The target is dihydrofolate reductase from Loigolactobacillus coryniformis.

Target sequence: MTIAFMWAEARDHLIGANGHLPWHLPADLQHFKQTTLNQIVVMGRKTYAGMGKPLPGRTNIVLSQQVDYPVAPGVILLNNVAAVLDYASAHPQQETIIIGGAQIFALFKEYVTRLYVTEIDATFSGDTYMPALDWSAFKRVAFQAGEIDTKNKYPYSFATYQRRDE

Starting minibinder: LEELKDQVDEKADEAMEKVRRAKERGEDVEAEAERLGRILFRLRLSELDRAELEEVKRELEEIIQ

Co-folded model of the target and the binder:
Amino acid sequence: MTIAFMWAEARDHLIGANGHLPWHLPADLQHFKQTTLNQIVVMGRKTYAGMGKPLPGRTNIVLSQQVDYPVAPGVILLNNVAAVLDYASAHPQQETIIIGGAQIFALFKEYVTRLYVTEIDATFSGDTYMPALDWSAFKRVAFQAGEIDTKNKYPYSFATYQRRDE
Amino acid sequence: LEELKDQVDEKADEAMEKVRRAKERGEDVEAEAERLGRILFRLRLSELDRAELEEVKRELEEIIQ
């Protein structure tokens, strides 16, 4: 099974949280769609609420300790990390991509083997940050620099990291 | 649909600039900034249909005004 993280961050590891994002970067919107399509996505309640609807063409998992948290038809509610890992193990042909928020990333730090990160080289105001990762445990396996253009107003890059064999 | 997405992107940029300038002038735009941030989140993590994009465009226009 593959547990992955996907997020976008600005300088100092600032991320969006609680259904709130401090930037607009259309290239990242497309990158998110392309990367997650046909995969399993795992999110917390606040991320799910901020989306307003499940992502089509993905398996949507909401992770919450609230056993009766309301989810749309077809969305899977799971109550703990072990249940998510069991689901991922039963679907070895798909990646299980954690898409946030910060608390959900923190719960899976020990299990993650692949990182999809958008780095935005700009400063924004915010109060939520990506949990610390042991970056020495990962190697960069893909990189694409983005260019500023009429729609994408910040320098950015897409990077993929893979956990080192150990 | 691509034209509408382009319009929404333009309105998002305009709204961000409006809020930024208002904060620089010392105006209280906390509610507008919060609303804008939630719109930007939906645009990143949701695949919005035409009706939803038109709604988002109208919300952005309200922030710009």

All structures and binding outcomes here are computed predictions, not measurements.

The first variant makes two binder edits, Arg44Tyr and Glu47Tyr, and the prediction is a large setback. In the parent, the best design so far, Arg44 forms a salt bridge with target Asp28 amid Leu21, Leu29 and Phe32, while Glu47 pairs with target Arg58. Tyrosine preserves neither charge, but the variant cannot be placed reliably, so its contacts are unknown.

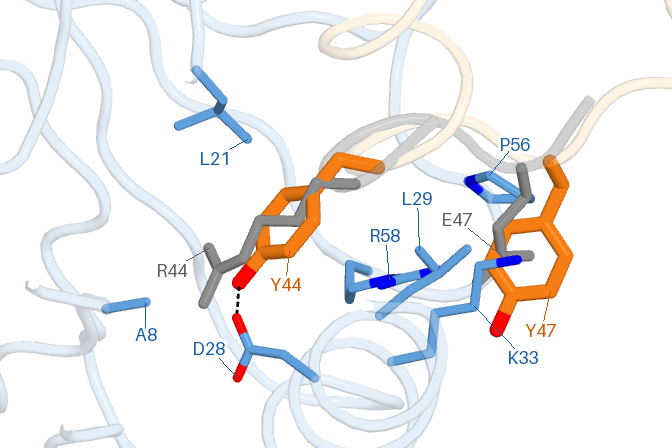
Arg44Tyr and Glu47Tyr near target Asp28 and Arg58, with old side chains gray, new ones orange and target residues blue. These views use one predicted model apiece and draw its polar contacts as dashes; the text goes by what most predictions agree on, which may be fewer bonds.

Versus the parent, Phe41Met with Glu47Lys is predicted to bind far worse. The edits remove a ring lying against target Gly19, His20, Thr47 and Gly50, and reverse the charge facing Arg58. Either could hurt, and the modelled complex is too uncertain to show how.

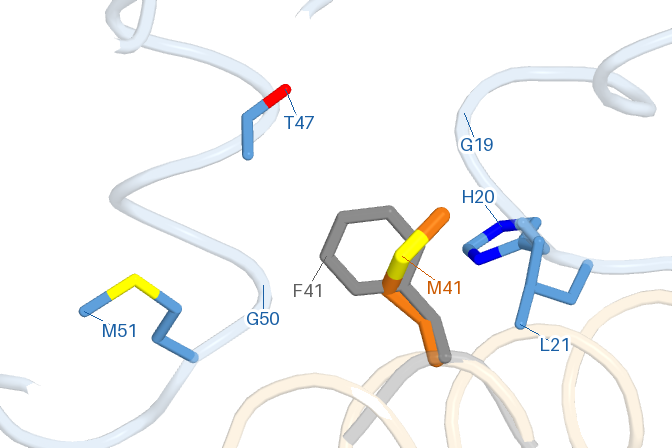
Phe41Met beside target Gly19, His20, Thr47 and Gly50.

With Asp6Gln and Arg44Phe, computed binding worsens sharply. Neutral side chains replace the salt-bridge partners of target Lys151 and Asp28. Losing those attractions may explain why no dependable binding arrangement emerges.

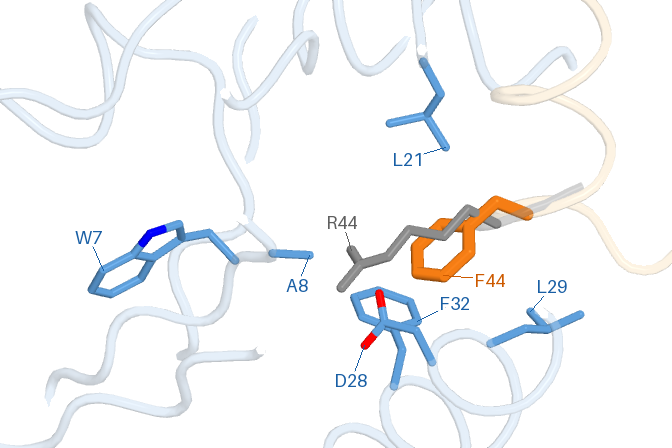
Arg44Phe among target Leu21, Asp28, Leu29 and Phe32.

Arg44Trp with Leu48Glu is a large predicted setback. Tryptophan keeps arginine's neighbours but offers target Asp28 only a hydrogen bond. Binder Glu48 gains a salt bridge to target Lys33, while binder residues 46 and 47 lose their hydrogen bonds to target Met51 and Lys53. The new contacts apparently do not repay these losses.

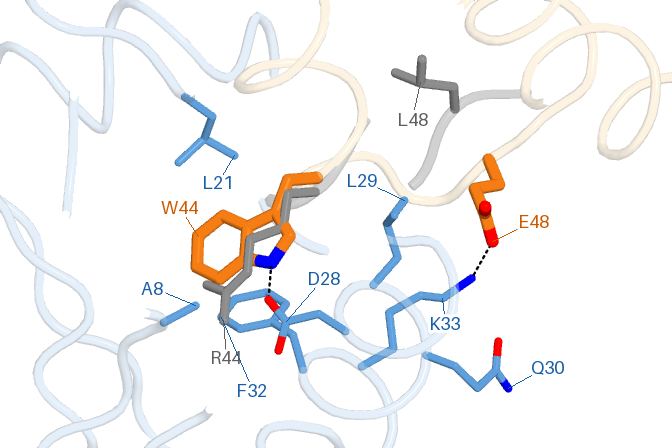
Arg44Trp and Leu48Glu with target Asp28, Leu29, Phe32 and Lys33.

Compared with the parent, Gly37Tyr with Arg42Ser is expected to bind far worse. Binder Gly37 shares a backbone hydrogen bond with target Leu21, whereas Arg42 only grazes the target. Such a close backbone approach may leave no room for a ring, though the edits are not separated and the variant has no trustworthy placement.

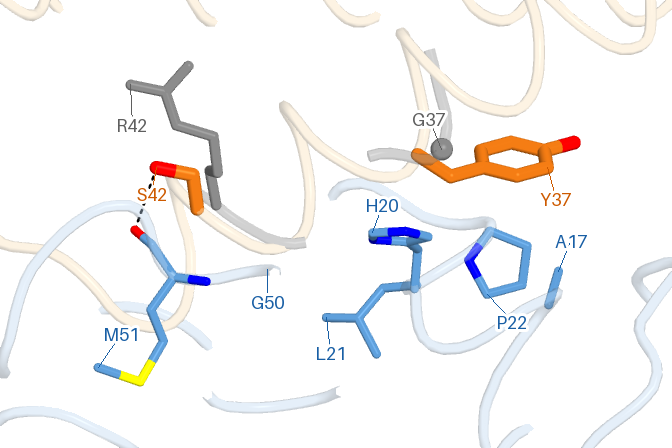
Gly37Tyr and Arg42Ser near target Leu21, Gly50 and Met51.

With Asp13Phe, predicted binding improves. Aspartate contacts only target Lys153, while phenylalanine also reaches His24 and Lys151. The ring plausibly suits the histidine and the hydrocarbon stems of the lysines, despite their charged tips. This variant becomes the parent.

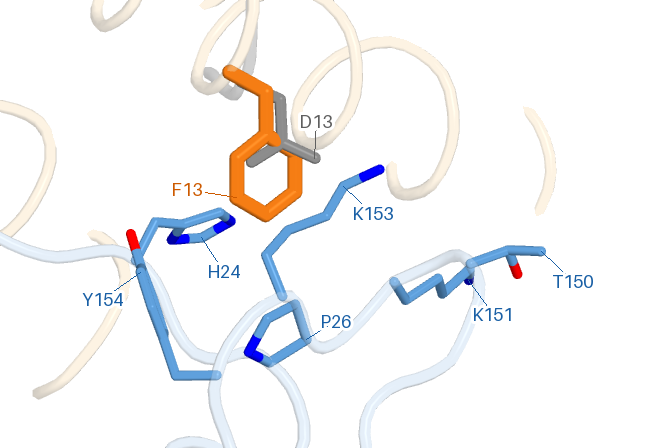
Asp13Phe beside target His24, Lys151 and Lys153.

For Glu34Ile with Arg44Val, the computed result is a large setback. Isoleucine gives up a hydrogen bond to target His20. Valine, short and uncharged, loses the salt bridge to target Asp28 and scarcely reaches Leu29 and Phe32. Two polar attachments vanish together, so the cost cannot be divided between them.

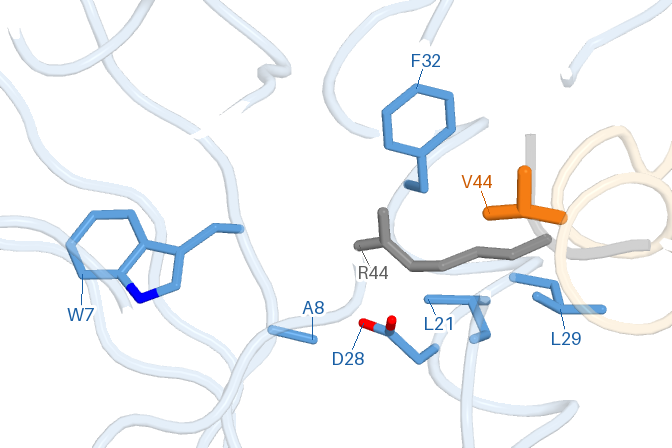
Arg44Val with target Leu21, Asp28, Leu29 and Phe32.

Against the parent, Leu40Met is predicted to bind worse. Methionine keeps leucine's contacts with target Leu21, Trp23 and His24 and adds Pro22. However, binder Met16 loses target Trp23, and binder Glu34 loses target His20, suggesting that the longer chain unsettles its surroundings.

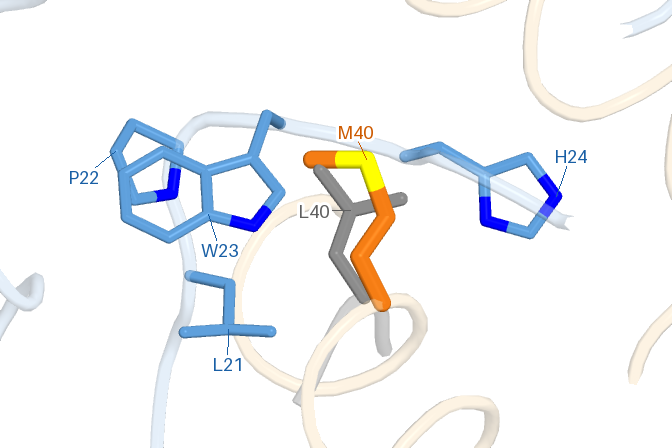
Leu40Met alongside target Leu21, Pro22, Trp23 and His24.

With Glu47Lys and Glu52Arg, modelled binding worsens greatly. The parent's glutamates pair with target Arg58 and Lys53. Their replacements break both salt bridges and put positive charges near target Lys33 and Lys53, so repulsion from this basic patch is a likely contributor.

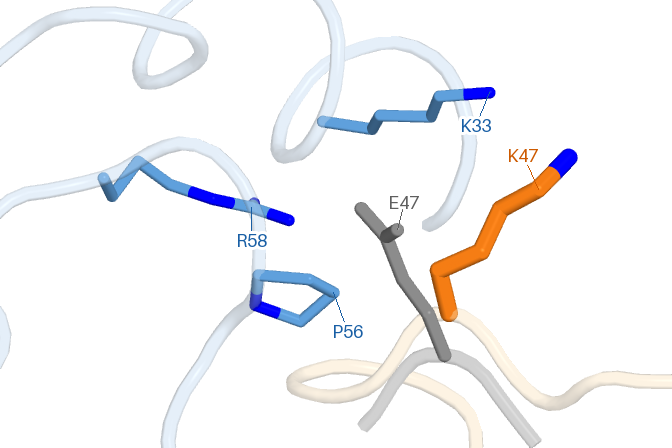
Glu47Lys near target Lys33, Pro56 and Arg58.

Phe13Tyr with Glu34Asp is a predicted improvement. Tyrosine retains the ring's contacts, adds target Tyr154, and hydrogen-bonds to the target backbone at His24, Lys151 and Lys153. The shorter acid at binder position 34 keeps its hydrogen bond to target His20 and adds another through its own backbone. Either edit may supply the gain, and both carry forward.

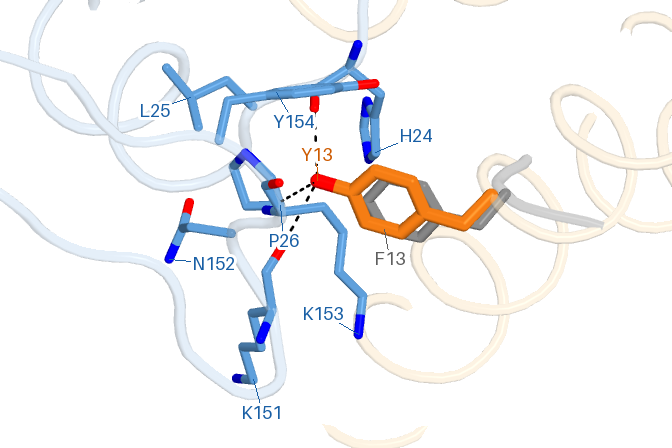
Phe13Tyr among target His24, Lys151, Lys153 and Tyr154.

Relative to this new parent, Asp6Glu with Glu52Trp is expected to bind worse. Binder Glu6 preserves the salt bridge to target Lys151. Trp52 rests against target Gly52 and Lys53 without pairing with the lysine's charge, and binder Glu47 loses its backbone hydrogen bond to that lysine. A looser hold on Lys53 is a reasonable explanation.

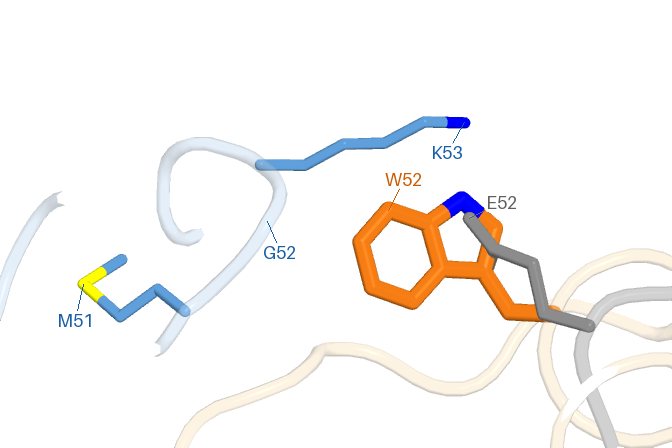
Glu52Trp beside target Gly52 and Lys53.

With Leu43Trp, predicted binding worsens sharply. Leucine simply touches target His24, while tryptophan adds a hydrogen bond there and reaches Leu29. Yet binder Asp34 and Gly37 lose their backbone hydrogen bonds to target His20 and Leu21. The bulky ring may lever the binder's second helix away from that loop.

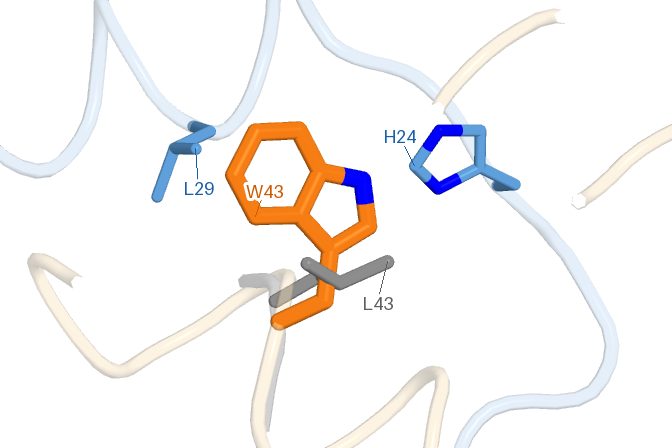
Leu43Trp with target His24 and Leu29.

Arg44Tyr on its own is a computed setback. Tyrosine still contacts target Leu21 and hydrogen-bonds to Asp28, but the salt bridge and the contacts with Leu29 and Phe32 disappear. Arginine seems to suit this pocket by combining a long stem for the hydrophobic walls with a positive tip for the acid.

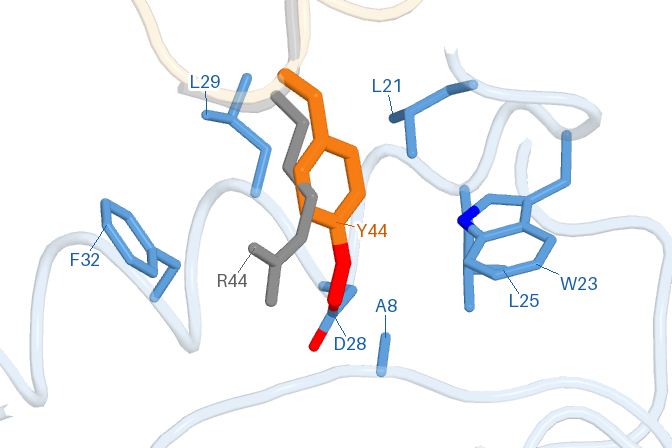
Arg44Tyr among target Leu21, Asp28, Leu29 and Phe32.

Versus the parent, Leu40Val with Phe41Ile is predicted to bind far worse. Binder Leu40 and Phe41 together cover much of the target loop from Gly19 to His24, with the ring also reaching Thr47, Gly50 and Met51. Smaller, beta-branched residues may fill this space poorly and favor a helix less, but the variant's position is too uncertain to confirm that.

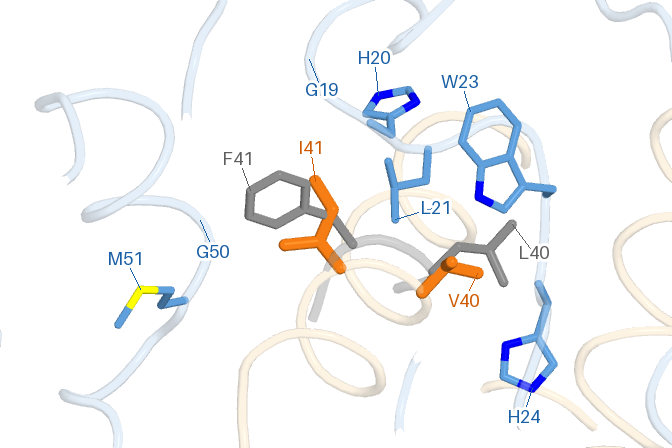
Leu40Val and Phe41Ile near target His20, Leu21, Trp23 and Met51.

With Leu45Phe and Glu47Val, computed binding improves. Phenylalanine keeps the contact with target Phe32 and trades Met51 for Ile99, possibly filling this hydrophobic site better. Valine loses the salt bridge to target Arg58 but retains contacts with Lys33 and Pro56 and the backbone hydrogen bond to Lys53. That bridge therefore appears dispensable here, although neither edit is tested alone. Both carry forward.

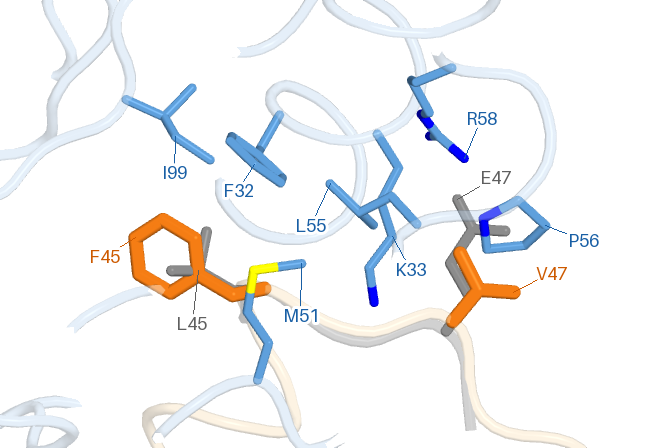
Leu45Phe and Glu47Val with target Phe32, Lys33, Pro56, Arg58 and Ile99.

Asp34Glu with Ser46Ala is a predicted setback. Glutamate still hydrogen-bonds to target His20 but lacks aspartate's additional backbone bond. Alanine loses serine's hydrogen bonds to target Lys33 and Met51, and binder Val47 slips off Lys33. Both original residues may help seat the binder through short polar links.

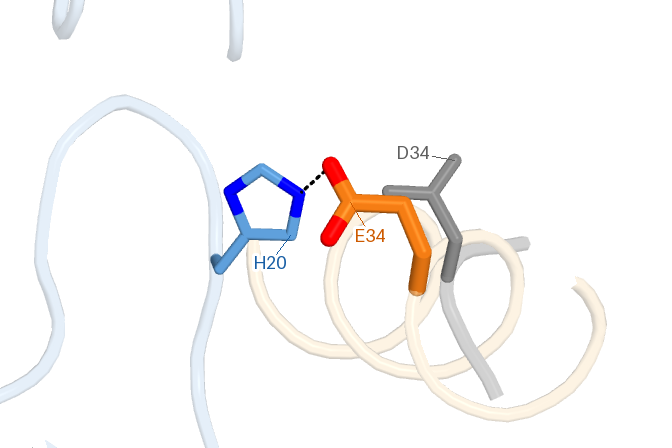
Asp34Glu beside target His20.

Compared with the parent, Asp6Thr with Phe45Tyr is expected to bind about equally well. Threonine gives up the salt bridge to target Lys151, while tyrosine keeps the ring's contacts with target Phe32 and Ile99. Both edits may be tolerated, or their effects may cancel. The parent is retained.

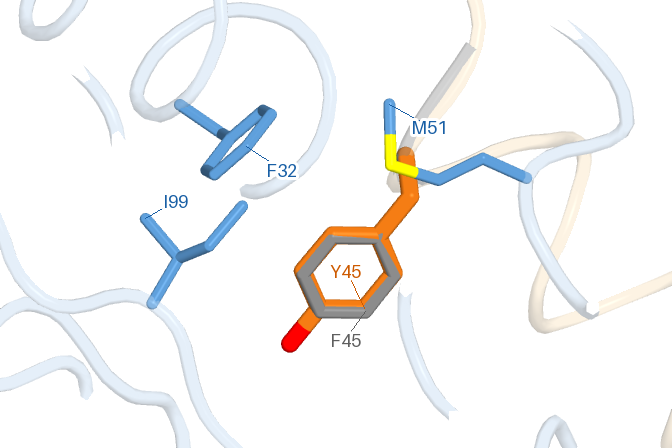
Phe45Tyr near target Phe32, Met51 and Ile99.

The best design carries Asp13Tyr, Glu34Asp, Leu45Phe and Glu47Val. It is predicted to bind far better than the start, with a confidently modelled interface.

Final sequence: LEELKDQVDEKAYEAMEKVRRAKERGEDVEAEADRLGRILFRLRFSVLDRAELEEVKRELEEIIQ

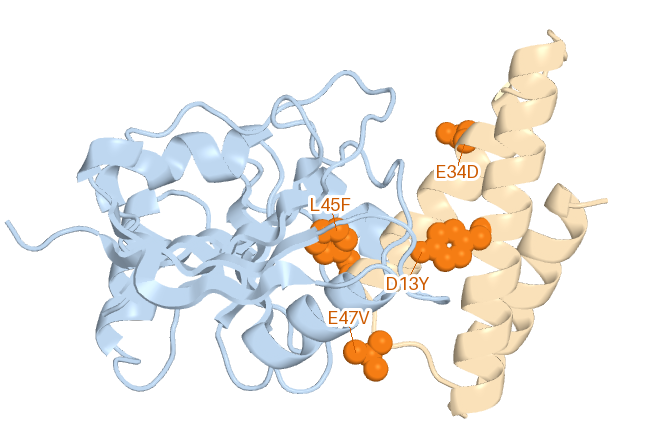
The final complex, with the target pale blue, the binder pale orange and side chains that differ from the start as orange spheres.

For this target, the predictions favor a binder whose second helix presents arginine at position 44 to target Asp28, surrounded by hydrophobic side chains: leucine at 40 and 43, phenylalanine at 41 and probably an aromatic ring at 45. Aspartate at 34 and glycine at 37 appear to let that helix bond closely to target His20 and Leu21. On the first helix, position 13 favors an aromatic ring between target His24, Lys151 and Lys153, with tyrosine adding hydrogen bonds to the target backbone. Beyond the second helix, the favored design keeps serine at 46 for target Met51 and glutamate at 52 for target Lys53, while position 47 need not be acidic.

The predictions argue against replacing binder Arg44, placing positive charges at 47 and 52, or shrinking 40 and 41 together. They also disfavor methionine at 40 and tryptophan at 43, which gain local contacts while the binder loses hydrogen bonds to the target's His20 loop.